# Designing a minibinder against bacterial AMP nucleosidase

The target is bacterial AMP nucleosidase: MAFLKESDAVVLFPGGFGTLDEAMETLTLVQTGKRNPLPIILVDEPGGTYWSKWIRFINEELLEHSYIGKSDLNLFECADSVDDAVNRICRFYYRYHSLRYIGEKLVIRLASSLDGENIRKLKNTYNDILLPQGDIYLSGPLPEEIEEPEISHLPRLIIDFNRIDSGRLRNFIDEINHDYPTLTSCGHL

Starting binder: MERAPRRPTPAEAERYAAELEDVLREAAPGATAEPDANERGEPYAVVGTMDSRAIDSDDDERLLGAVRRFVALSYERGLDPVLLFKR

Modelled complex:
Amino acid sequence: MAFLKESDAVVLFPGGFGTLDEAMETLTLVQTGKRNPLPIILVDEPGGTYWSKWIRFINEELLEHSYIGKSDLNLFECADSVDDAVNRICRFYYRYHSLRYIGEKLVIRLASSLDGENIRKLKNTYNDILLPQGDIYLSGPLPEEIEEPEISHLPRLIIDFNRIDSGRLRNFIDEINHDYPTLTSCGHL
Amino acid sequence: MERAPRRPTPAEAERYAAELEDVLREAAPGATAEPDANERGEPYAVVGTMDSRAIDSDDDERLLGAVRRFVALSYERGLDPVLLFKR
């Protein structure tokens, strides 16, 4: 389990109880904010039913009876090949680099900046994830980030995140990467 | 995927993990593979870890081939495969 807590992406294949335990542990940590969002990719072969049956159970028992919220389903992805899984990892890290919390601010590091129209769209779409009167804005590195000099050149997106809905945060990150080209290689990952 | 009918012993799992590590290293030189065991010390999984910066479009076929072989061979050795990427 220590392996999962230190990784930047997790790819799981059909297996026994240990595989399912790893999936559930990672999902719980991300859901509760104890772990930053990351790609959690469940890979099956084309026509395979292992993960689809697992997801069916989640929908019919966990979601239907409100043990989880609908946005919690955004915390993982299904892929029908290793190729698809690698592409999904590349998408997640296309513009999004990393995040950390500094005081009450969520600080997202970006591989490339966003323009004013992108920021306005994010504010309109994701007002529900902000503290009262909270904002989303671009910045350079904060003073607390001085110990991370290798990424000091990256722009930051600062969010007054309310820390309630990790699944909505995952949607926010996906929107940061909205312009990921379907034909682009993973060369910058 | 065809899985072995029984789990490997701890000694076998260490040997199989080394074999699987070599498979991943054909595409990602810094890759590691380690067996994982339950609370009774019985191996059930192998965890492959690769540097995410090793992913490159020029090497897509090599990387994907190594990953597919890692998955297939893990099952043949009675170990459930897990892949981690680390920056």

Every structure and outcome described here comes from computational prediction, and none has been measured.

## 1. D36V

Binder D36, on the first strand, lies close to target E22, which is also negatively charged. The predicted consequence of D36V for complex formation is a gain.

The valine only grazes target F3, while binder L83 picks up packing against target V11. With so little new contact at the swapped position, the likely benefit is relief from charge repulsion. This candidate becomes the current lead.

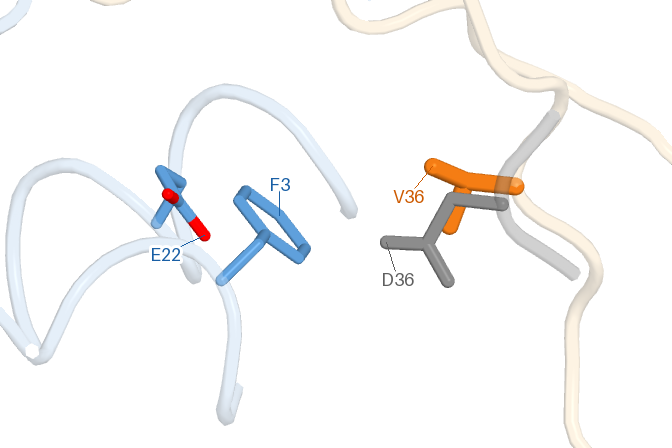
D36V near target F3 and E22, with the old side chain in gray, the new one in orange and target residues in blue. Only one of the repeated predictions is pictured each time, with dashes for its possible hydrogen bonds; only those that persist from model to model count as bonds in the text.

## 2. R3I

Binder R3, in the N-terminal loop, brushes target P14 and G15. R3I leaves predicted affinity about where it is.

The isoleucine finds no lasting partner, which suggests that the arginine's light contacts contribute little. The swap is not kept.

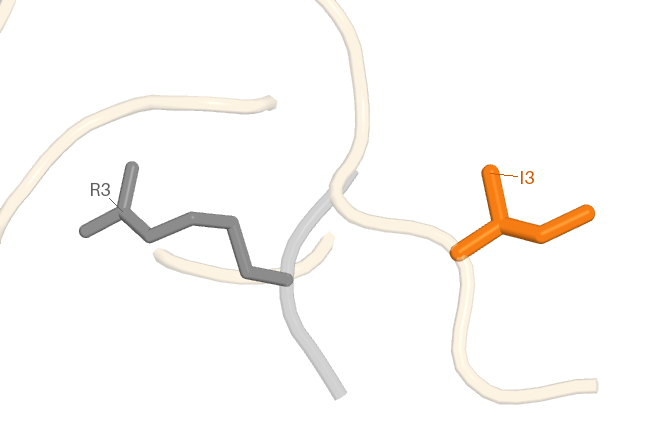
R3I, with the old binder laid onto the new pose and no target residue near enough to draw.

## 3. D56E

Binder D56 sits in a loop, just within reach of target C186. D56E makes the design bind much as before in the prediction.

The longer glutamate skims target C186, G187 and L189, while binder R87 loses a salt bridge to target D8. The same charge with a little more reach apparently offers no net advantage, and the current lead keeps D56.

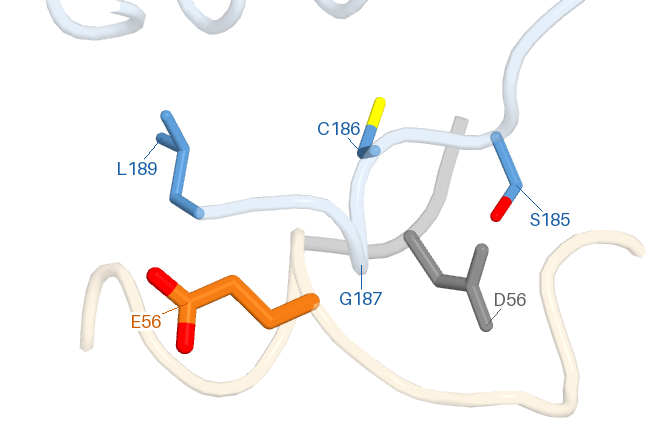
D56E beside target S185, C186, G187 and L189.

## 4. S57P, D60P and L83I

Binder S57, in a loop, and D60, in the second helix, have no consistent contact with the target. Binder L83, on the third strand, forms a backbone hydrogen bond with target V11 and packs against V11 and F13. Relative to the current lead, the candidate carrying S57P, D60P and L83I is predicted to bind better.

Neither proline engages the target, and I83 keeps the leucine's partners. Elsewhere, binder I55 gains contact with target C90, binder F85 loses its packing against target V11, and binder R87 loses its salt bridge to target D8. Prolines restrict the backbone and β-branched isoleucine suits a strand, so the binder may hold its shape better, but no single swap can take the credit. All three are carried forward.

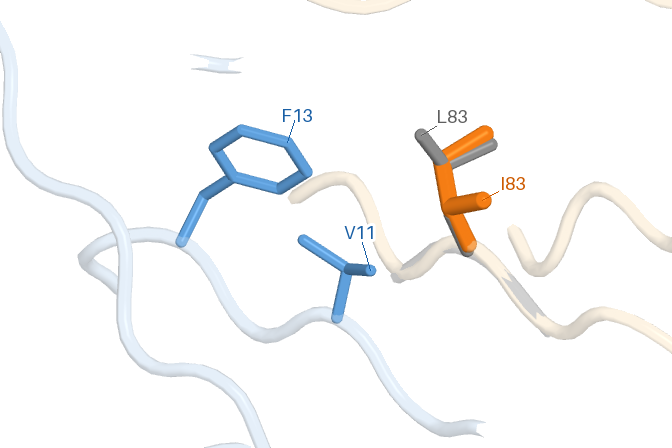
L83I beside target V11 and F13.

## 5. R53M

Binder R53 is a loop residue with no regular partner on the target. For modelled complex formation, R53M amounts to a loss.

The methionine has no regular partner either, so the contacts do not explain the result. The current lead retains R53.

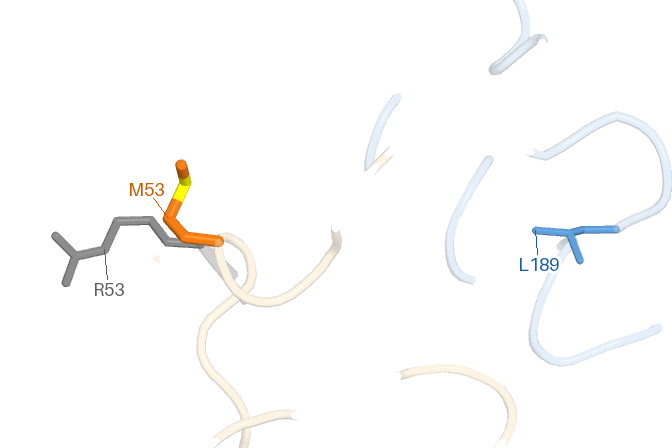
R53M with target L189 nearby.

## 6. R68K

Binder R68, on the second helix, forms a salt bridge with target D83. R68K leaves computed affinity essentially as is.

The lysine gives up the bridge and only brushes target V82, but binder E61 also no longer sits near the like charge of target D83. Losing an attraction and a repulsion together may roughly balance out. R68 stays.

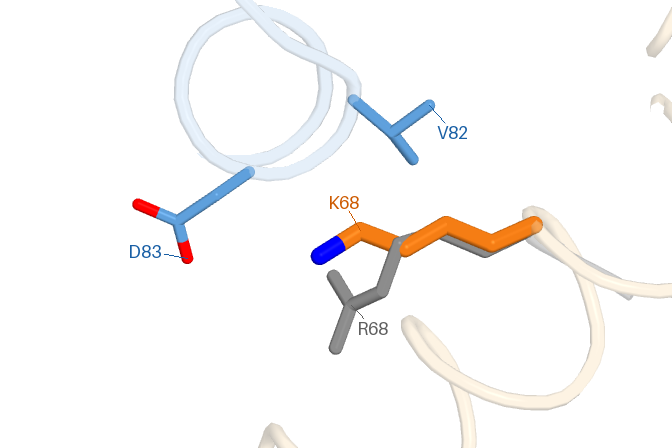
R68K beside target V82 and D83.

## 7. S74A

Binder S74, also on the second helix, makes no sustained contact with the target. With S74A, the design is expected to bind about the same.

Alanine likewise stays out of the interface. It generally favors helices, but that seems to matter little here, and the swap is set aside.

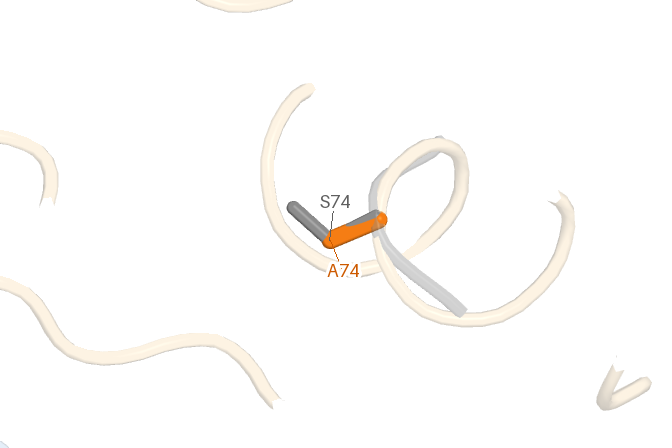
S74A, with no target residue close enough to show.

## 8. P57N

Binder P57 lies in a loop and has no steady hold on the target. Compared with the current lead, P57N is predicted to bind about equally well.

The asparagine forms no lasting contact either. This suggests that the gain in candidate 4 does not require proline specifically at position 57, though it leaves the source of that gain open. P57 remains.

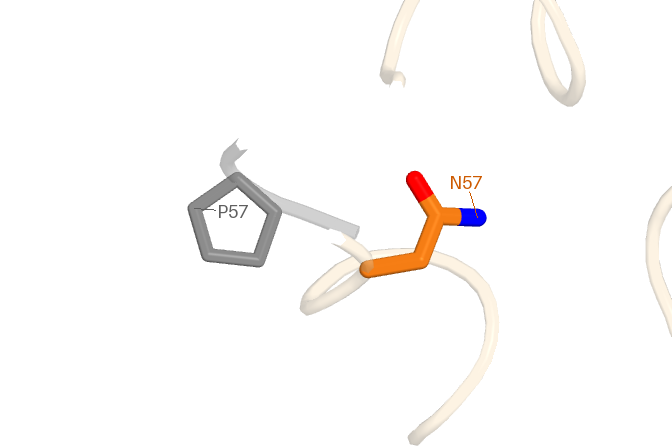
P57N, with the old binder overlaid on the new pose and no target residue within drawing range.

## 9. I83Y

Binder I83 pairs its backbone with target V11 and rests its side chain against V11 and F13. The predicted effect of I83Y on complex formation is a large loss.

Tyrosine preserves both interactions with target V11 but loses F13, and binder I55 comes away from target V86. Leucine and isoleucine can each pack against both V11 and F13, so the site probably suits an aliphatic side chain better than a long, polar-tipped ring. The current lead keeps I83.

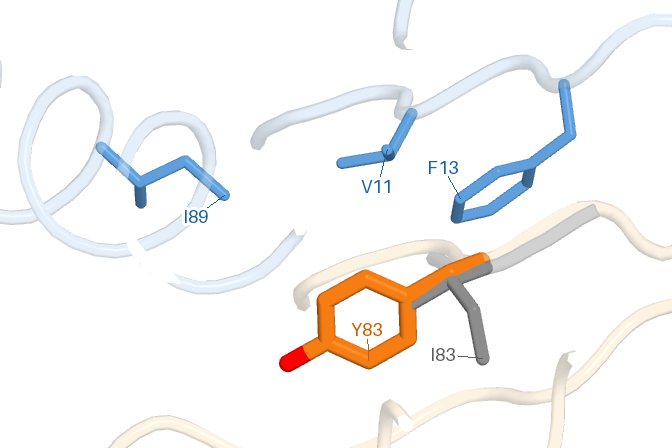
I83Y among target V11, F13 and I89.

## 10. S52M

In the current lead, binder loop residue S52 has no persistent target contact. S52M improves predicted affinity.

The methionine lies against target I89 and Y93, and the backbone of binder P57 gains a hydrogen bond to target S185. A long, flexible, nonpolar side chain plausibly covers a hydrophobic patch on the target helix that serine cannot reach. This candidate becomes the current lead.

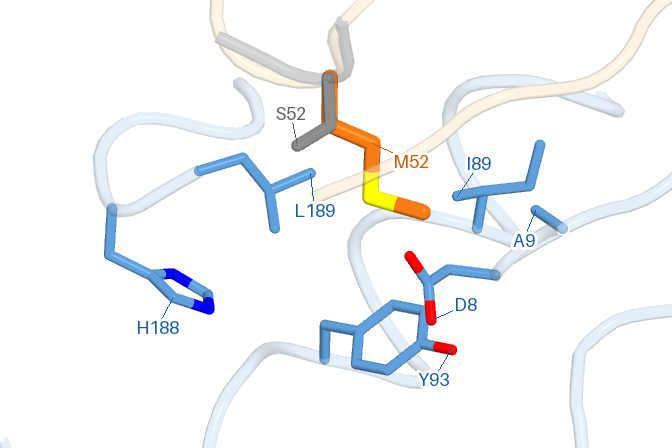
S52M with target D8, A9, I89, Y93, H188 and L189.

## 11. P81W

Binder P81, on the third strand, rests against target F13. P81W makes the design bind far worse in the model.

Tryptophan touches both target L12 and F13, but other contacts disappear: binder I83 stops packing against target V11, and the backbone hydrogen bonds from binder M1 to target E45 and binder P57 to target S185 are lost. The bulky ring probably shifts how the binder sits, costing more than the local contact earns. P81 stays.

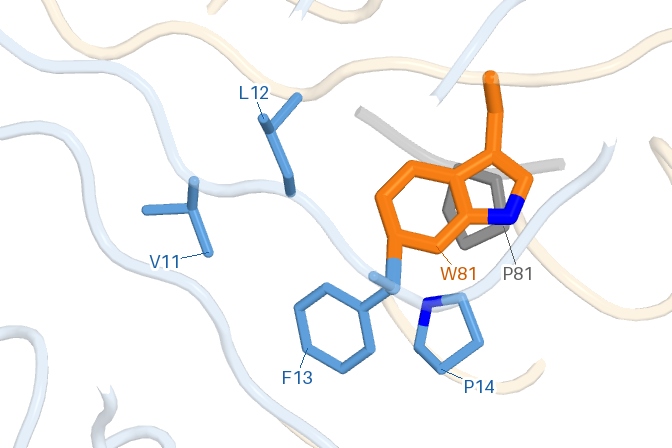
P81W beside target V11, L12, F13 and P14.

## 12. E34Q

Binder E34, on the first strand, has no dependable target contact in the current lead. Relative to that design, E34Q is expected to bind much the same.

The glutamine settles against target F3, while the hydrogen bond between binder P57 and target S185 drops out. These changes may offset each other, or both may be minor. The swap is not carried forward.

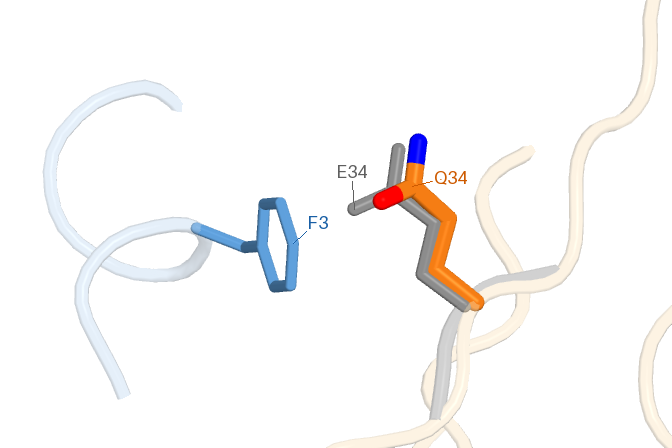
E34Q beside target F3.

## 13. Y75L

Binder Y75, on the second helix, hydrogen-bonds to the backbone of target P14. The computed consequence of Y75L for complex formation is a loss.

Leucine has no hydroxyl and makes no stable target contact. Binder P60 gains packing against target T184, but binder D80 loses its packing against target G15, and the hydrogen bonds to target E45 and S185 go too. Tyrosine's reach and polar tip likely help anchor this target loop. The current lead retains Y75.

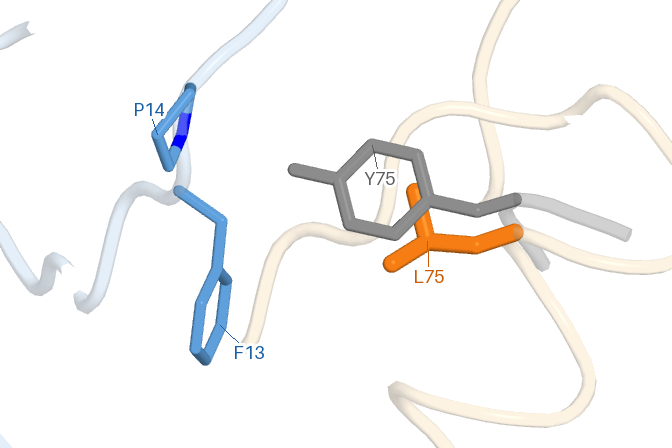
Y75L beside target F13 and P14.

## 14. Y44V, L84Y and R87H

Binder Y44, on the second strand, lies against target G18, and binder L84, on the third, nestles among target F3, L4, S7 and V10. The binder's terminal R87 packs against target D8, Y93 and H97, with hydrogen bonds to D8 and H97. Together, Y44V, L84Y and R87H weaken predicted affinity.

V44 loses touch with the target. Y84 keeps the leucine's neighbors and adds a hydrogen bond to target E22. H87 stays with target D8 and Y93, adding a hydrogen bond to D8, but lets go of H97. Binder I83's packing against target V11 and binder P57's bond to target S185 also vanish. The lost contacts may outweigh the new ones, but the blame cannot be placed on one swap. None is kept.

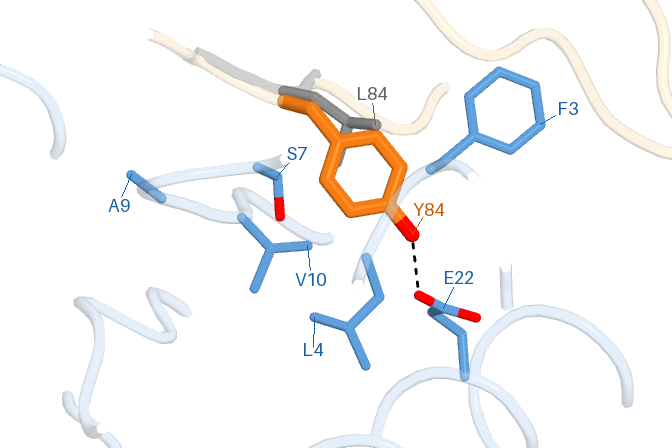
L84Y among target F3, L4, S7, A9, V10 and E22.

## 15. M1R

Binder M1 uses its backbone to hydrogen-bond with target E45. M1R makes no real difference to how well the design is predicted to bind.

The arginine only grazes E45, and binder P57 loses its bond to target S185. No salt bridge appears despite the opposite charges, perhaps because a chain end is too mobile. M1 remains.

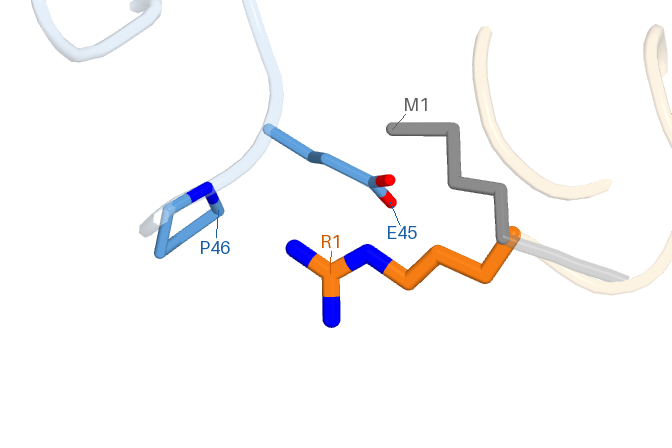
M1R near target E45 and P46.

## 16. P81V

Binder P81 sits against the ring of target F13. Relative to the current lead, P81V is predicted to bind about as well.

Valine keeps the F13 contact, although binder P57 loses its bond to target S185, and binder I83 and R87 lose packing against target V11 and H97, respectively. The S185 and V11 losses also occur with tryptophan, so they are unlikely to account for its large penalty alone. Side-chain size is the more plausible distinction. P81 is retained.

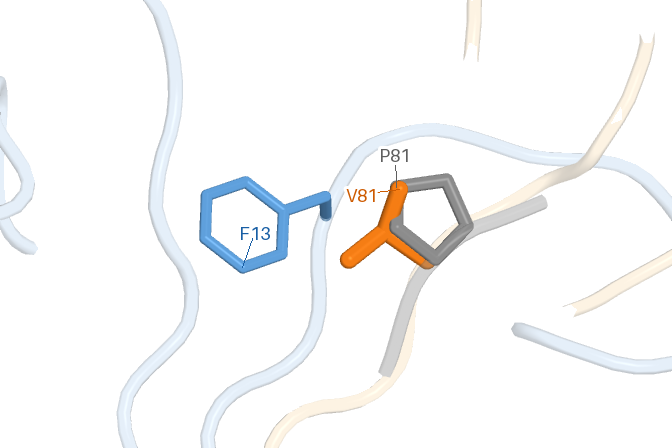
P81V beside target F13.

## The final design and what the target wants

Candidate 10 is the best overall. It carries D36V, S52M, S57P, D60P and L83I, has a confidently modelled interface, and is predicted to bind far better than the starting binder.

Final binder: MERAPRRPTPAEAERYAAELEDVLREAAPGATAEPVANERGEPYAVVGTMDMRAIDPDDPERLLGAVRRFVALSYERGLDPVILFKR

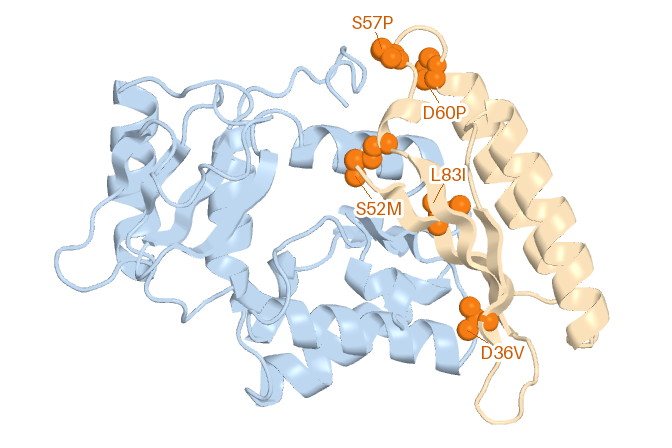
The whole final complex, with the target in pale blue, the binder in pale orange and side chains that differ from the start as orange spheres.

The predictions favor a binder whose third strand pairs with the target's backbone, through binder I83 to target V11 and binder F85 to target D8 and A9. Along that strand they favor compact proline or valine at 81 and an aliphatic residue such as isoleucine at 83. Binder V82, L84 and F85 add hydrophobic packing, and R87 reaches target D8, Y93 and H97, though none of these is varied alone.

Beyond the strand, they favor methionine at binder position 52 to cover target I89 and Y93, tyrosine at 75 to bond with the backbone of target P14, and uncharged valine at 36. Nonpolar binder residues I55, L64, V67 and V71 extend the modelled interface but are untested. Arginine is preferred to methionine at 53 for unclear reasons, while the single swaps tried at binder positions 1, 3, 34, 56, 57, 68 and 74 matter little.

The predictions argue against a negative charge near target E22, bulky aromatic rings at binder positions 81 and 83, and a side chain at 75 that cannot hydrogen-bond to the target's backbone.